The target is an anti-sigma factor antagonist from unclassified bacteria.

Target sequence: MEFKLEERSQGDVVVLDVRGNLDVQSAPTLKVRLDSLVNFGHQKIVLNLSDVGFIDSTGVGSLIYAQKIINPIKGGLRIIGITPRNLNVFSVMNLTDVFSIMKTEEAAVGSFHRDDSTVH

Starting nanobody, numbered sequentially along the chain: QVQLVESGGGLVQPGGSLRLSCAASGITFDLLSTGWYRQAPGKQRELVARSILGIFTKYADSVKGRFTISRDNDKSTVYLQMNSLKPEDTAVYYCNIVTFGAGSSGVEQSWGQGTQVTVSS

Folding the sequences together gives this model.
């Protein structure tokens, strides 16, 4: 399966659809795309992992990287669509507390709206 | 095949220190996750410390500031430095290593046999 990233917008939220495996071959592509999004001022990013089959250690590292570079004060990272297999990977490594994992795209996008009334 | 051997446990007075070691055989310590758990008599096994990819570390609240997880990639060894030990730290301590696997769970866990730590006056 060819690795692909497809970018969508939901208002000021970017939804990045990830397809294929997230591993040593593909993780650099994800990192470059995330760097570009942040450099162009995007602060609210949703990663859709519903079409990701395999995540290896390099793939996990790229997700930790994403969590660190996206400023949580101005927005943050949300993860949706994680498969049961990949959720277990996160759970066994105690990563469920580190990432904002949500059930649906609507919930993920909506999670950014709670702070809009307090920003000046 | 991965085998984990814990060492460094023993009897120590309150306020003392111990360093637990977990030697892994058969693989390099370029590991996804390494951790220490403990189980006191009559209690469930609980997480003490976990290191993820060497870039993220999690500690139980009861040991924060007193215990430090570390590893030596050259020796394929994971450590738990335990300072300011208290009687409530008395337990069997288990080393845990997580790697990716081909099965439906997506991960494989390896556990050591455990090493006893007893803190008593």
């Amino acid at each position: 399966m060819e690795f692909k990233l497809e970018e969508r917008s939901q208002g000021d939220v970017v939804v990045l659809d990830v397809r294929g495996n997230l591993d040593v071959q593909s993780a650099p592509t994800l990192k470059v795309r995330l760097d570009s999004l942040v450099n162009f001022g995007h602060q609210k990013i949703v990663l859709n992992l519903s079409d990701v089959g395999f995540i290896d250690s390099t793939g996990v590292g790229s997700l930790i990287y994403a969590q660190k570079i996206i400023n949580p004060i101005k927005g943050g990272l949300r993860i949706i669509g994680i498969t049961p297999r990949n959720l277990n990977v996160f759970s066994v490594m105690n990563l469920t507390d580190v990432f904002s994992i949500m059930k649906t795209e609507e919930a993920a996008v909506g999670s950014f709206h709670r702070d809009d009334s307090t920003v000046h | 095949q991965v085998q984990l051997v814990e060492s460094g446990g023993g009897l120590v007075q309150p306020g003392g220190s111990l360093r637990l070691s977990c030697a892994a055989s058969g693989i390099t310590f370029d590991l996804l996750s390494t951790g220490w758990y403990r189980q006191a008599p009559g209690k469930q096994r609980e997480l003490v410390a976990r290191s993820i990819l060497g870039i993220f570390t999690k500690y139980a609240d009861s040991v924060k500031g007193r215990f430090t997880i570390s590893r030596d990639n050259d020796k394929s060894t994971v450590y738990l430095q335990m300072n300011s030990l208290k009687p409530e730290d008395t337990a069997v301590y288990y080393c845990n290593i997580v790697t990716f696997g081909a099965g439906s769970s997506g991960v494989e866990q390896s556990w050591g046999q455990g090493t006893q730590v007893t803190v008593s006056s």

All structures and binding changes here are computed predictions, not measurements.

## Trial 1: Gln109

The CDR3 substitution p.Gln109Glu scores below the starting design, which remains the baseline. Gln109 rests against the target's Val92, whereas the glutamate variant yields no reliable pose. A negative charge may be unwelcome beside this nonpolar side chain.

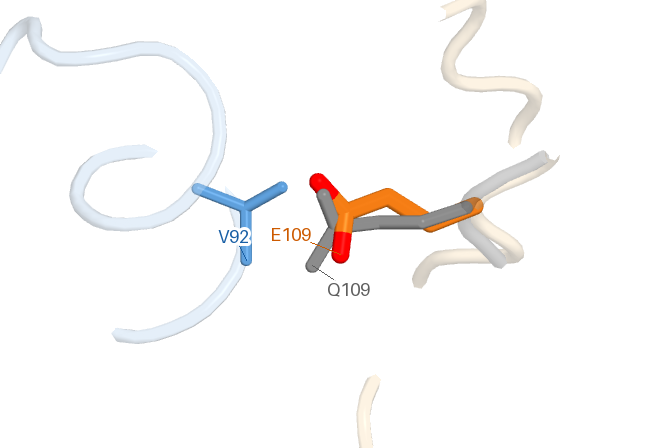
The p.Gln109Glu site near target Val92, with the old side chain gray, the new one orange and target residues blue. Each close-up shows one of several predicted models, with close polar atoms joined by dashes; the text counts only contacts that most of the models share.

## Trial 2: Val98

With p.Val98Leu, also in CDR3, the design comes out behind in the prediction and is dropped. Val98 also contacts target Val92, but with leucine the complex cannot be placed with confidence. Both are hydrophobic, so leucine's extra length or different branching is the likelier problem.

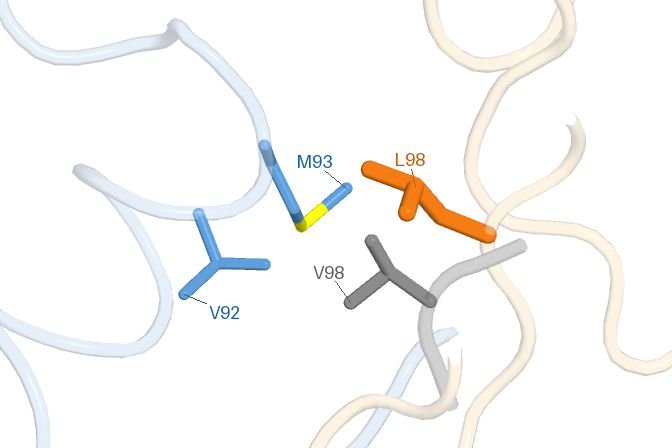
The p.Val98Leu substitution with target Val92 and Met93.

## Trial 3: Arg50

In CDR2, p.Arg50Leu scores below the baseline and is not kept. Arg50 lies against target Met93 and Asn94 and hydrogen-bonds to the latter. Leucine's side chain cannot supply that bond, which may be why no dependable pose emerges.

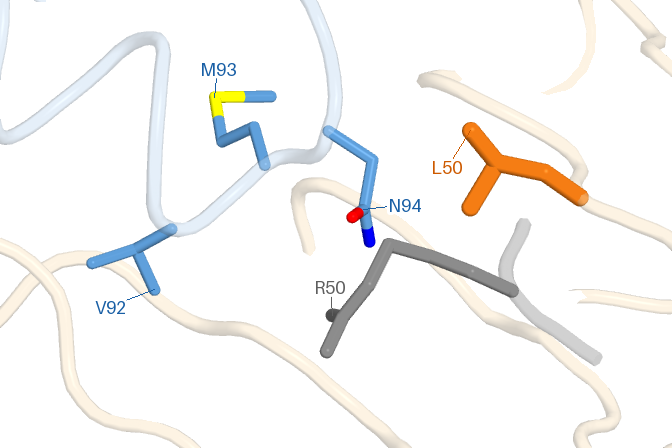
The p.Arg50Leu substitution with target Val92, Met93 and Asn94.

## Trial 4: Arg50

A different replacement, p.Arg50His, also falls behind in the prediction. Its pose is likewise uncertain, although histidine can form hydrogen bonds. Together, the two variants suggest that target Met93 and Asn94 suit arginine's combination of long reach and polar tip. Arg50 stays.

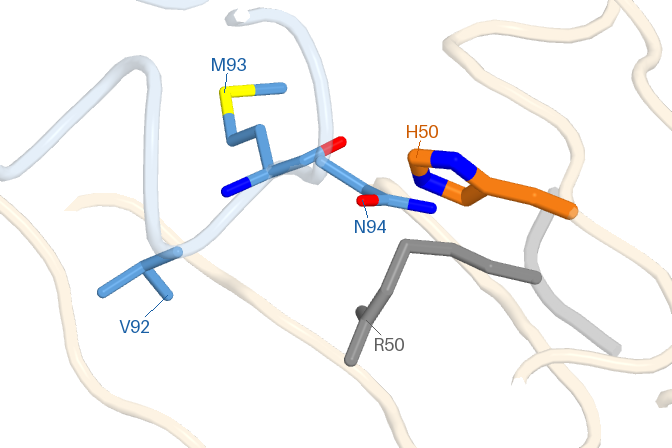
The p.Arg50His substitution with target Val92, Met93 and Asn94.

## Trial 5: Lys58

The design carrying p.Lys58Asn in CDR2 scores below the baseline and is set aside. Lys58 forms a salt bridge with target Asp97. Asparagine is shorter and neutral, and losing the charge pair could explain why this variant has no trustworthy pose.

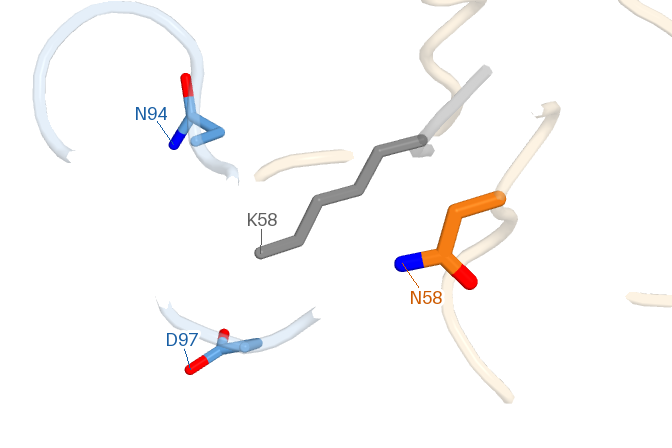
The p.Lys58Asn substitution with target Asn94 and Asp97.

## Trial 6: Ile52

The CDR2 substitution p.Ile52Val comes out far ahead in the prediction and becomes the baseline. Valine keeps isoleucine's hydrophobic contacts with target Met93 and Leu95. The gains appear elsewhere: the binder's Leu47 now meets target Asn94, and its Lys58 hydrogen-bonds to that residue's backbone. Removing one carbon may let the neighboring binder surface settle closer.

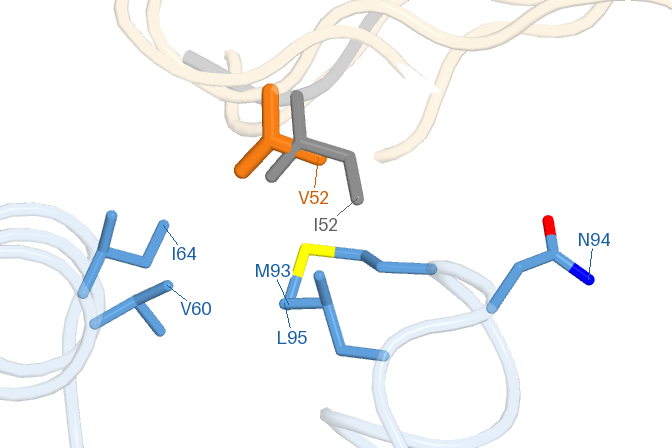
The p.Ile52Val substitution with target Val60, Ile64, Met93, Asn94 and Leu95.

## Trial 7: Ser33

In CDR1, p.Ser33Gly scores above the baseline and is carried forward. Serine sits against target Met93, which glycine only grazes. Meanwhile, the binder's Val98 gains contact with Met93, and its Arg50 stops packing against target Asn94. Removing the polar side chain plausibly gives the methionine a more hydrophobic seat.

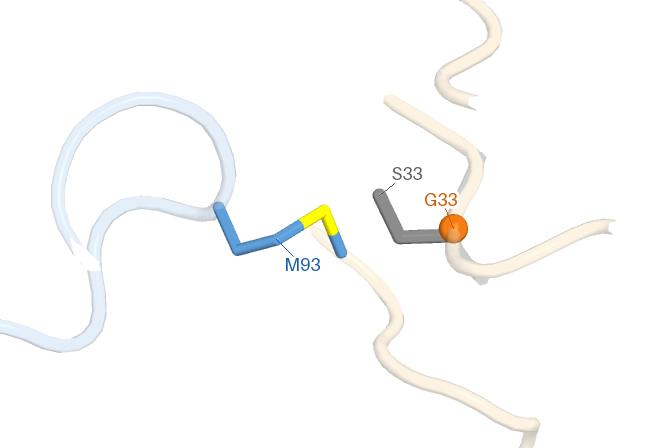
The p.Ser33Gly substitution with target Met93.

## Trial 8: Ser51 and Phe100

Together, p.Ser51Asn in CDR2 and p.Phe100Met in CDR3 come out ahead in the prediction, and both join the baseline. Position 51 only brushes target Met93, before and after. Phe100 covers target Ile55, Asp56, Ser57 and Val89, of which methionine retains Asp56 and Val89. A flexible chain might fit more easily than a rigid ring, but the contacts do not explain the gain, and neither substitution is tested alone.

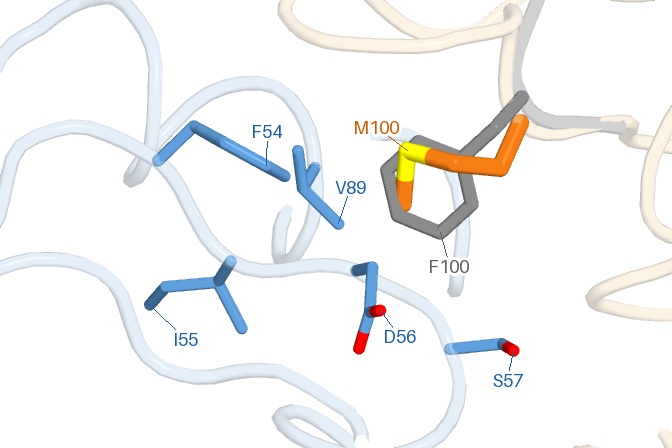
The p.Phe100Met substitution with target Phe54, Ile55, Asp56, Ser57 and Val89.

## Trial 9: Ser104

With p.Ser104Glu in CDR3, the design scores about level with the baseline, which stands. Serine skims target Phe54, while glutamate skims target Arg85. The opposite charges form no salt bridge, consistent with a position at the margin of the interface.

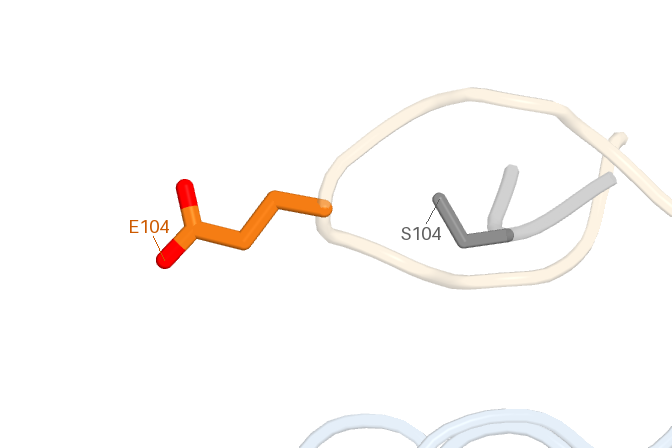
The p.Ser104Glu substitution, with the old binder laid onto the new pose and no target residue near enough to draw.

## Trial 10: Leu32, Gly33, Val52 and Met100

This trial combines p.Leu32Phe and p.Gly33Ser in CDR1, p.Val52Ile in CDR2 and p.Met100Gln in CDR3. It scores far below the baseline, and none is kept.

Phe32 retains leucine's contacts with target Ser57 and Met93 but trades Val60 for Asp56 and Val89. Ser33 presses on target Met93 again, and Ile52 lacks the contact with target Ile64 that Val52 makes in the baseline. The polar Gln100 keeps target Asp56 but exchanges Val89 for Phe54.

Elsewhere, binder Leu47 leaves target Asn94, binder Val98 leaves target Met93, and binder Arg50 loses a hydrogen bond to the backbone of target Val92. Reversing two earlier gains probably contributes, though the individual effects cannot be separated.

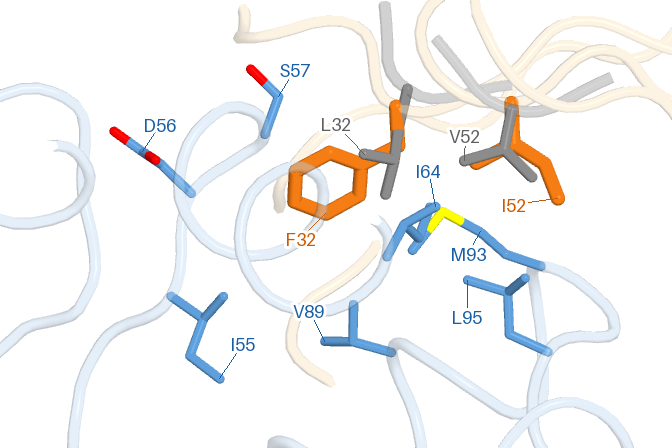
The p.Leu32Phe and p.Val52Ile substitutions with target Ile55, Asp56, Ser57, Ile64, Val89, Met93 and Leu95.

## Trial 11: Asp30

The prediction is essentially unchanged by p.Asp30Arg in CDR1, so the baseline holds. Aspartate hydrogen-bonds to target Ser57, whereas arginine simply leans on it. That bond appears dispensable, and the site seems to tolerate either charge.

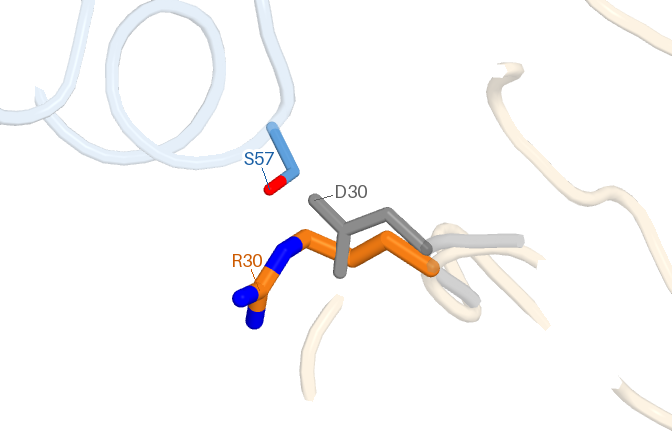
The p.Asp30Arg substitution with target Ser57.

## Trial 12: Gly103

In CDR3, p.Gly103Arg scores roughly even with the baseline and is not adopted. Both residues make only glancing contact with target Phe54, so the long new side chain apparently finds little to engage.

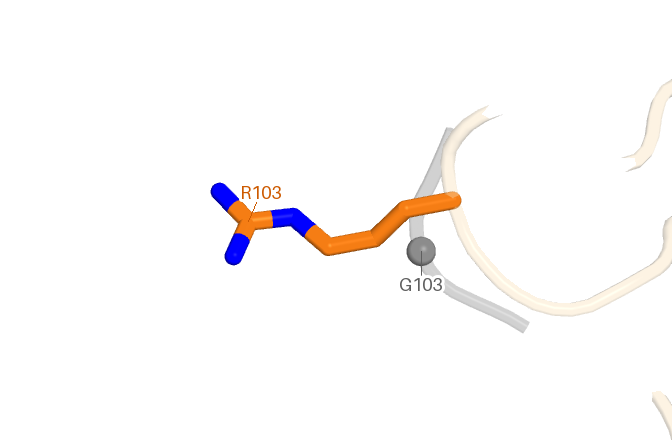
The p.Gly103Arg substitution, with no target residue near enough to draw.

## Trial 13: Gly33, Leu53, Gly103 and Val107

Combining p.Gly33Ile in CDR1, p.Leu53Gly in CDR2, and p.Gly103Ser and p.Val107Pro in CDR3 puts the design far behind in the prediction. It has no credible pose and is discarded.

In the baseline, Leu53 contacts target Ser57 and Val60, and Val107 contacts target Val89 and Val92. Glycine removes the first of these hydrophobic side chains, and proline may distort the loop carrying the second. Isoleucine at 33 could crowd target Met93, while position 103 lies at the fringe near target Phe54. No single cause is isolated.

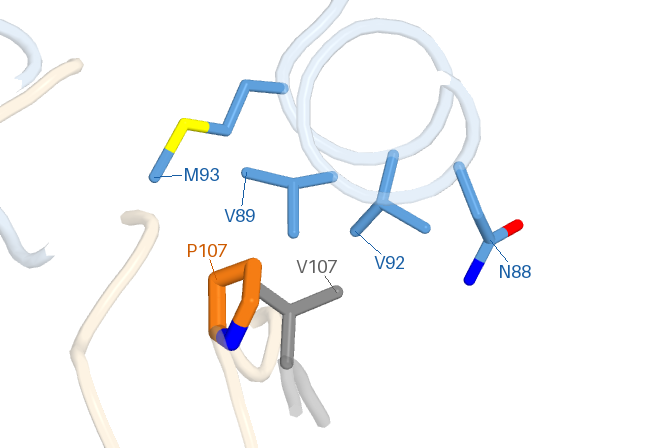
The p.Val107Pro substitution with target Asn88, Val89, Val92 and Met93.

## Trial 14: Ile55 and Phe56

The binder's CDR2 pair p.Ile55Ala and p.Phe56Tyr scores below the baseline and is not retained. Alanine preserves the backbone hydrogen bond to target Lys68 but loses isoleucine's contact with target Ile64. Tyrosine, like phenylalanine, lies against target Ile64, Leu95 and Val98. The cost could come from the lost packing, from a hydroxyl near this hydrophobic patch, or from both.

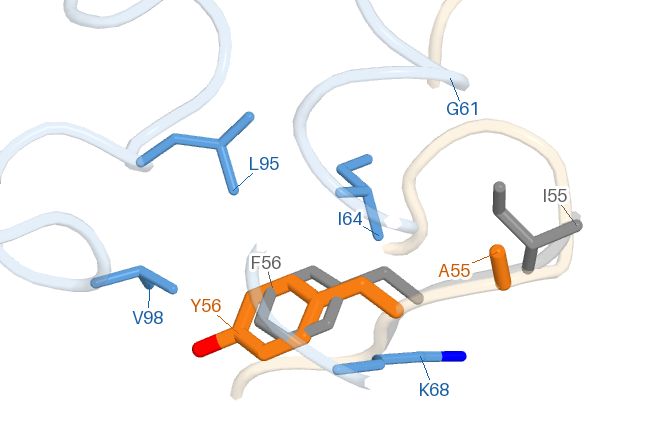
The p.Phe56Tyr and p.Ile55Ala substitutions with target Gly61, Ile64, Lys68, Leu95 and Val98.

## Trial 15: Asp30, Gly103, Ser104 and Gly106

Here p.Asp30Arg in CDR1 accompanies p.Gly103Arg, p.Ser104Thr and p.Gly106Asp in CDR3. The set comes out ahead in the prediction and becomes the baseline.

Gly106 has no steady partner, but Asp106 forms a salt bridge with target Arg85. Arg103 now rests on target Phe54, which glycine only grazes. Thr104 keeps serine's light touch on Phe54 and also brushes target Ile55, Asp56 and Arg85. Arg30 gives up aspartate's hydrogen bond and hardly meets target Ser57.

Since each arginine makes little difference alone, the salt bridge is an attractive explanation, but p.Gly106Asp is not tested separately.

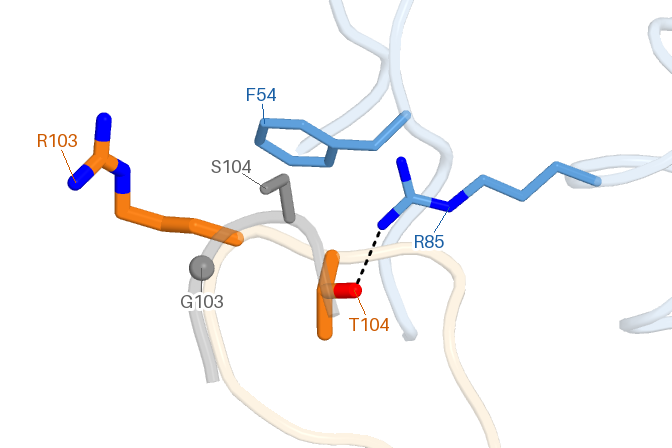
The p.Ser104Thr and p.Gly103Arg substitutions with target Phe54 and Arg85.

## Trial 16: Leu32

The CDR1 substitution p.Leu32Arg scores far below the baseline and is dropped. Leucine contacts target Ser57, Val60 and Met93; arginine keeps only Ser57, adding a hydrogen bond to it. The binder's Val52 and Phe56 also lose target Ile64, and its Ser105 no longer packs against target Asn86. A long, charged side chain in this largely nonpolar site appears to unsettle the wider interface.

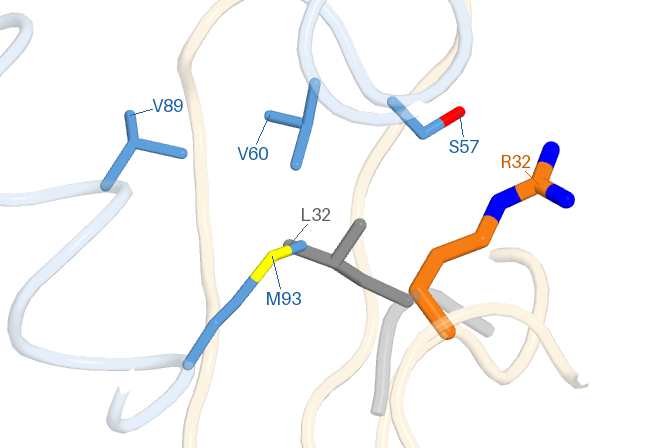
The p.Leu32Arg substitution with target Ser57, Val60, Val89 and Met93.

## What the predictions favor

The best design comes from trial 15 and scores far above the start, with a confidently predicted interface. It carries p.Asp30Arg, p.Ser33Gly, p.Ser51Asn, p.Ile52Val, p.Phe100Met, p.Gly103Arg, p.Ser104Thr and p.Gly106Asp.

Final sequence: QVQLVESGGGLVQPGGSLRLSCAASGITFRLLGTGWYRQAPGKQRELVARNVLGIFTKYADSVKGRFTISRDNDKSTVYLQMNSLKPEDTAVYYCNIVTMGARTSDVEQSWGQGTQVTVSS

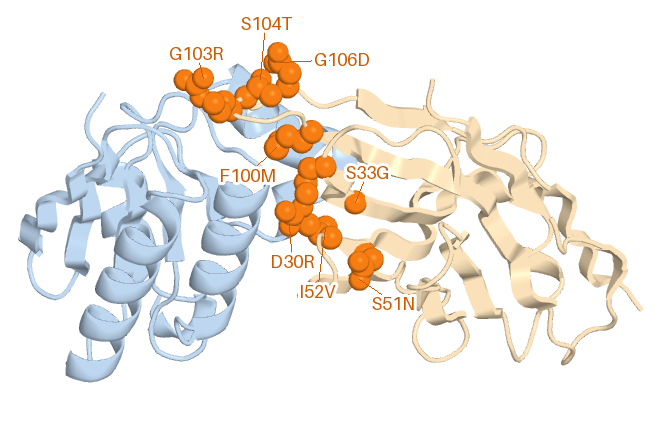
The whole final complex, with the target pale blue, the binder pale orange and side chains that differ from the start as orange spheres.

The predictions favor closely fitted hydrophobic side chains over the target's helical patch of Val60, Ile64, Val89, Val92, Met93, Leu95 and Val98. The binder supplies these through Leu32, Val52, Leu53, Ile55, Phe56, Val98, Met100 and Val107. Size matters: valine is preferred to isoleucine at 52 and to leucine at 98, and glycine to serine at 33.

Around that patch, the modelled interface favors polar partners with enough reach. Binder Arg50 hydrogen-bonds to the backbone of target Met93, and neutral Gln109 rests on target Val92. Binder Lys58 and Asp106 pair with target Asp97 and Arg85, respectively. The binder's framework residues Tyr37 and Leu47 meet target Asn94, while its Ser105 hydrogen-bonds to target Asn86 and the backbone of target Ile55.

Binder positions 30, 103 and 104 appear tolerant. The predictions argue against a positive charge at 32, a negative charge at 109, added bulk at 52 or 98, and shorter replacements for Arg50 or Lys58. Trimming the binder's Leu53 or Ile55 also looks unfavorable, though that evidence comes only from combined substitutions.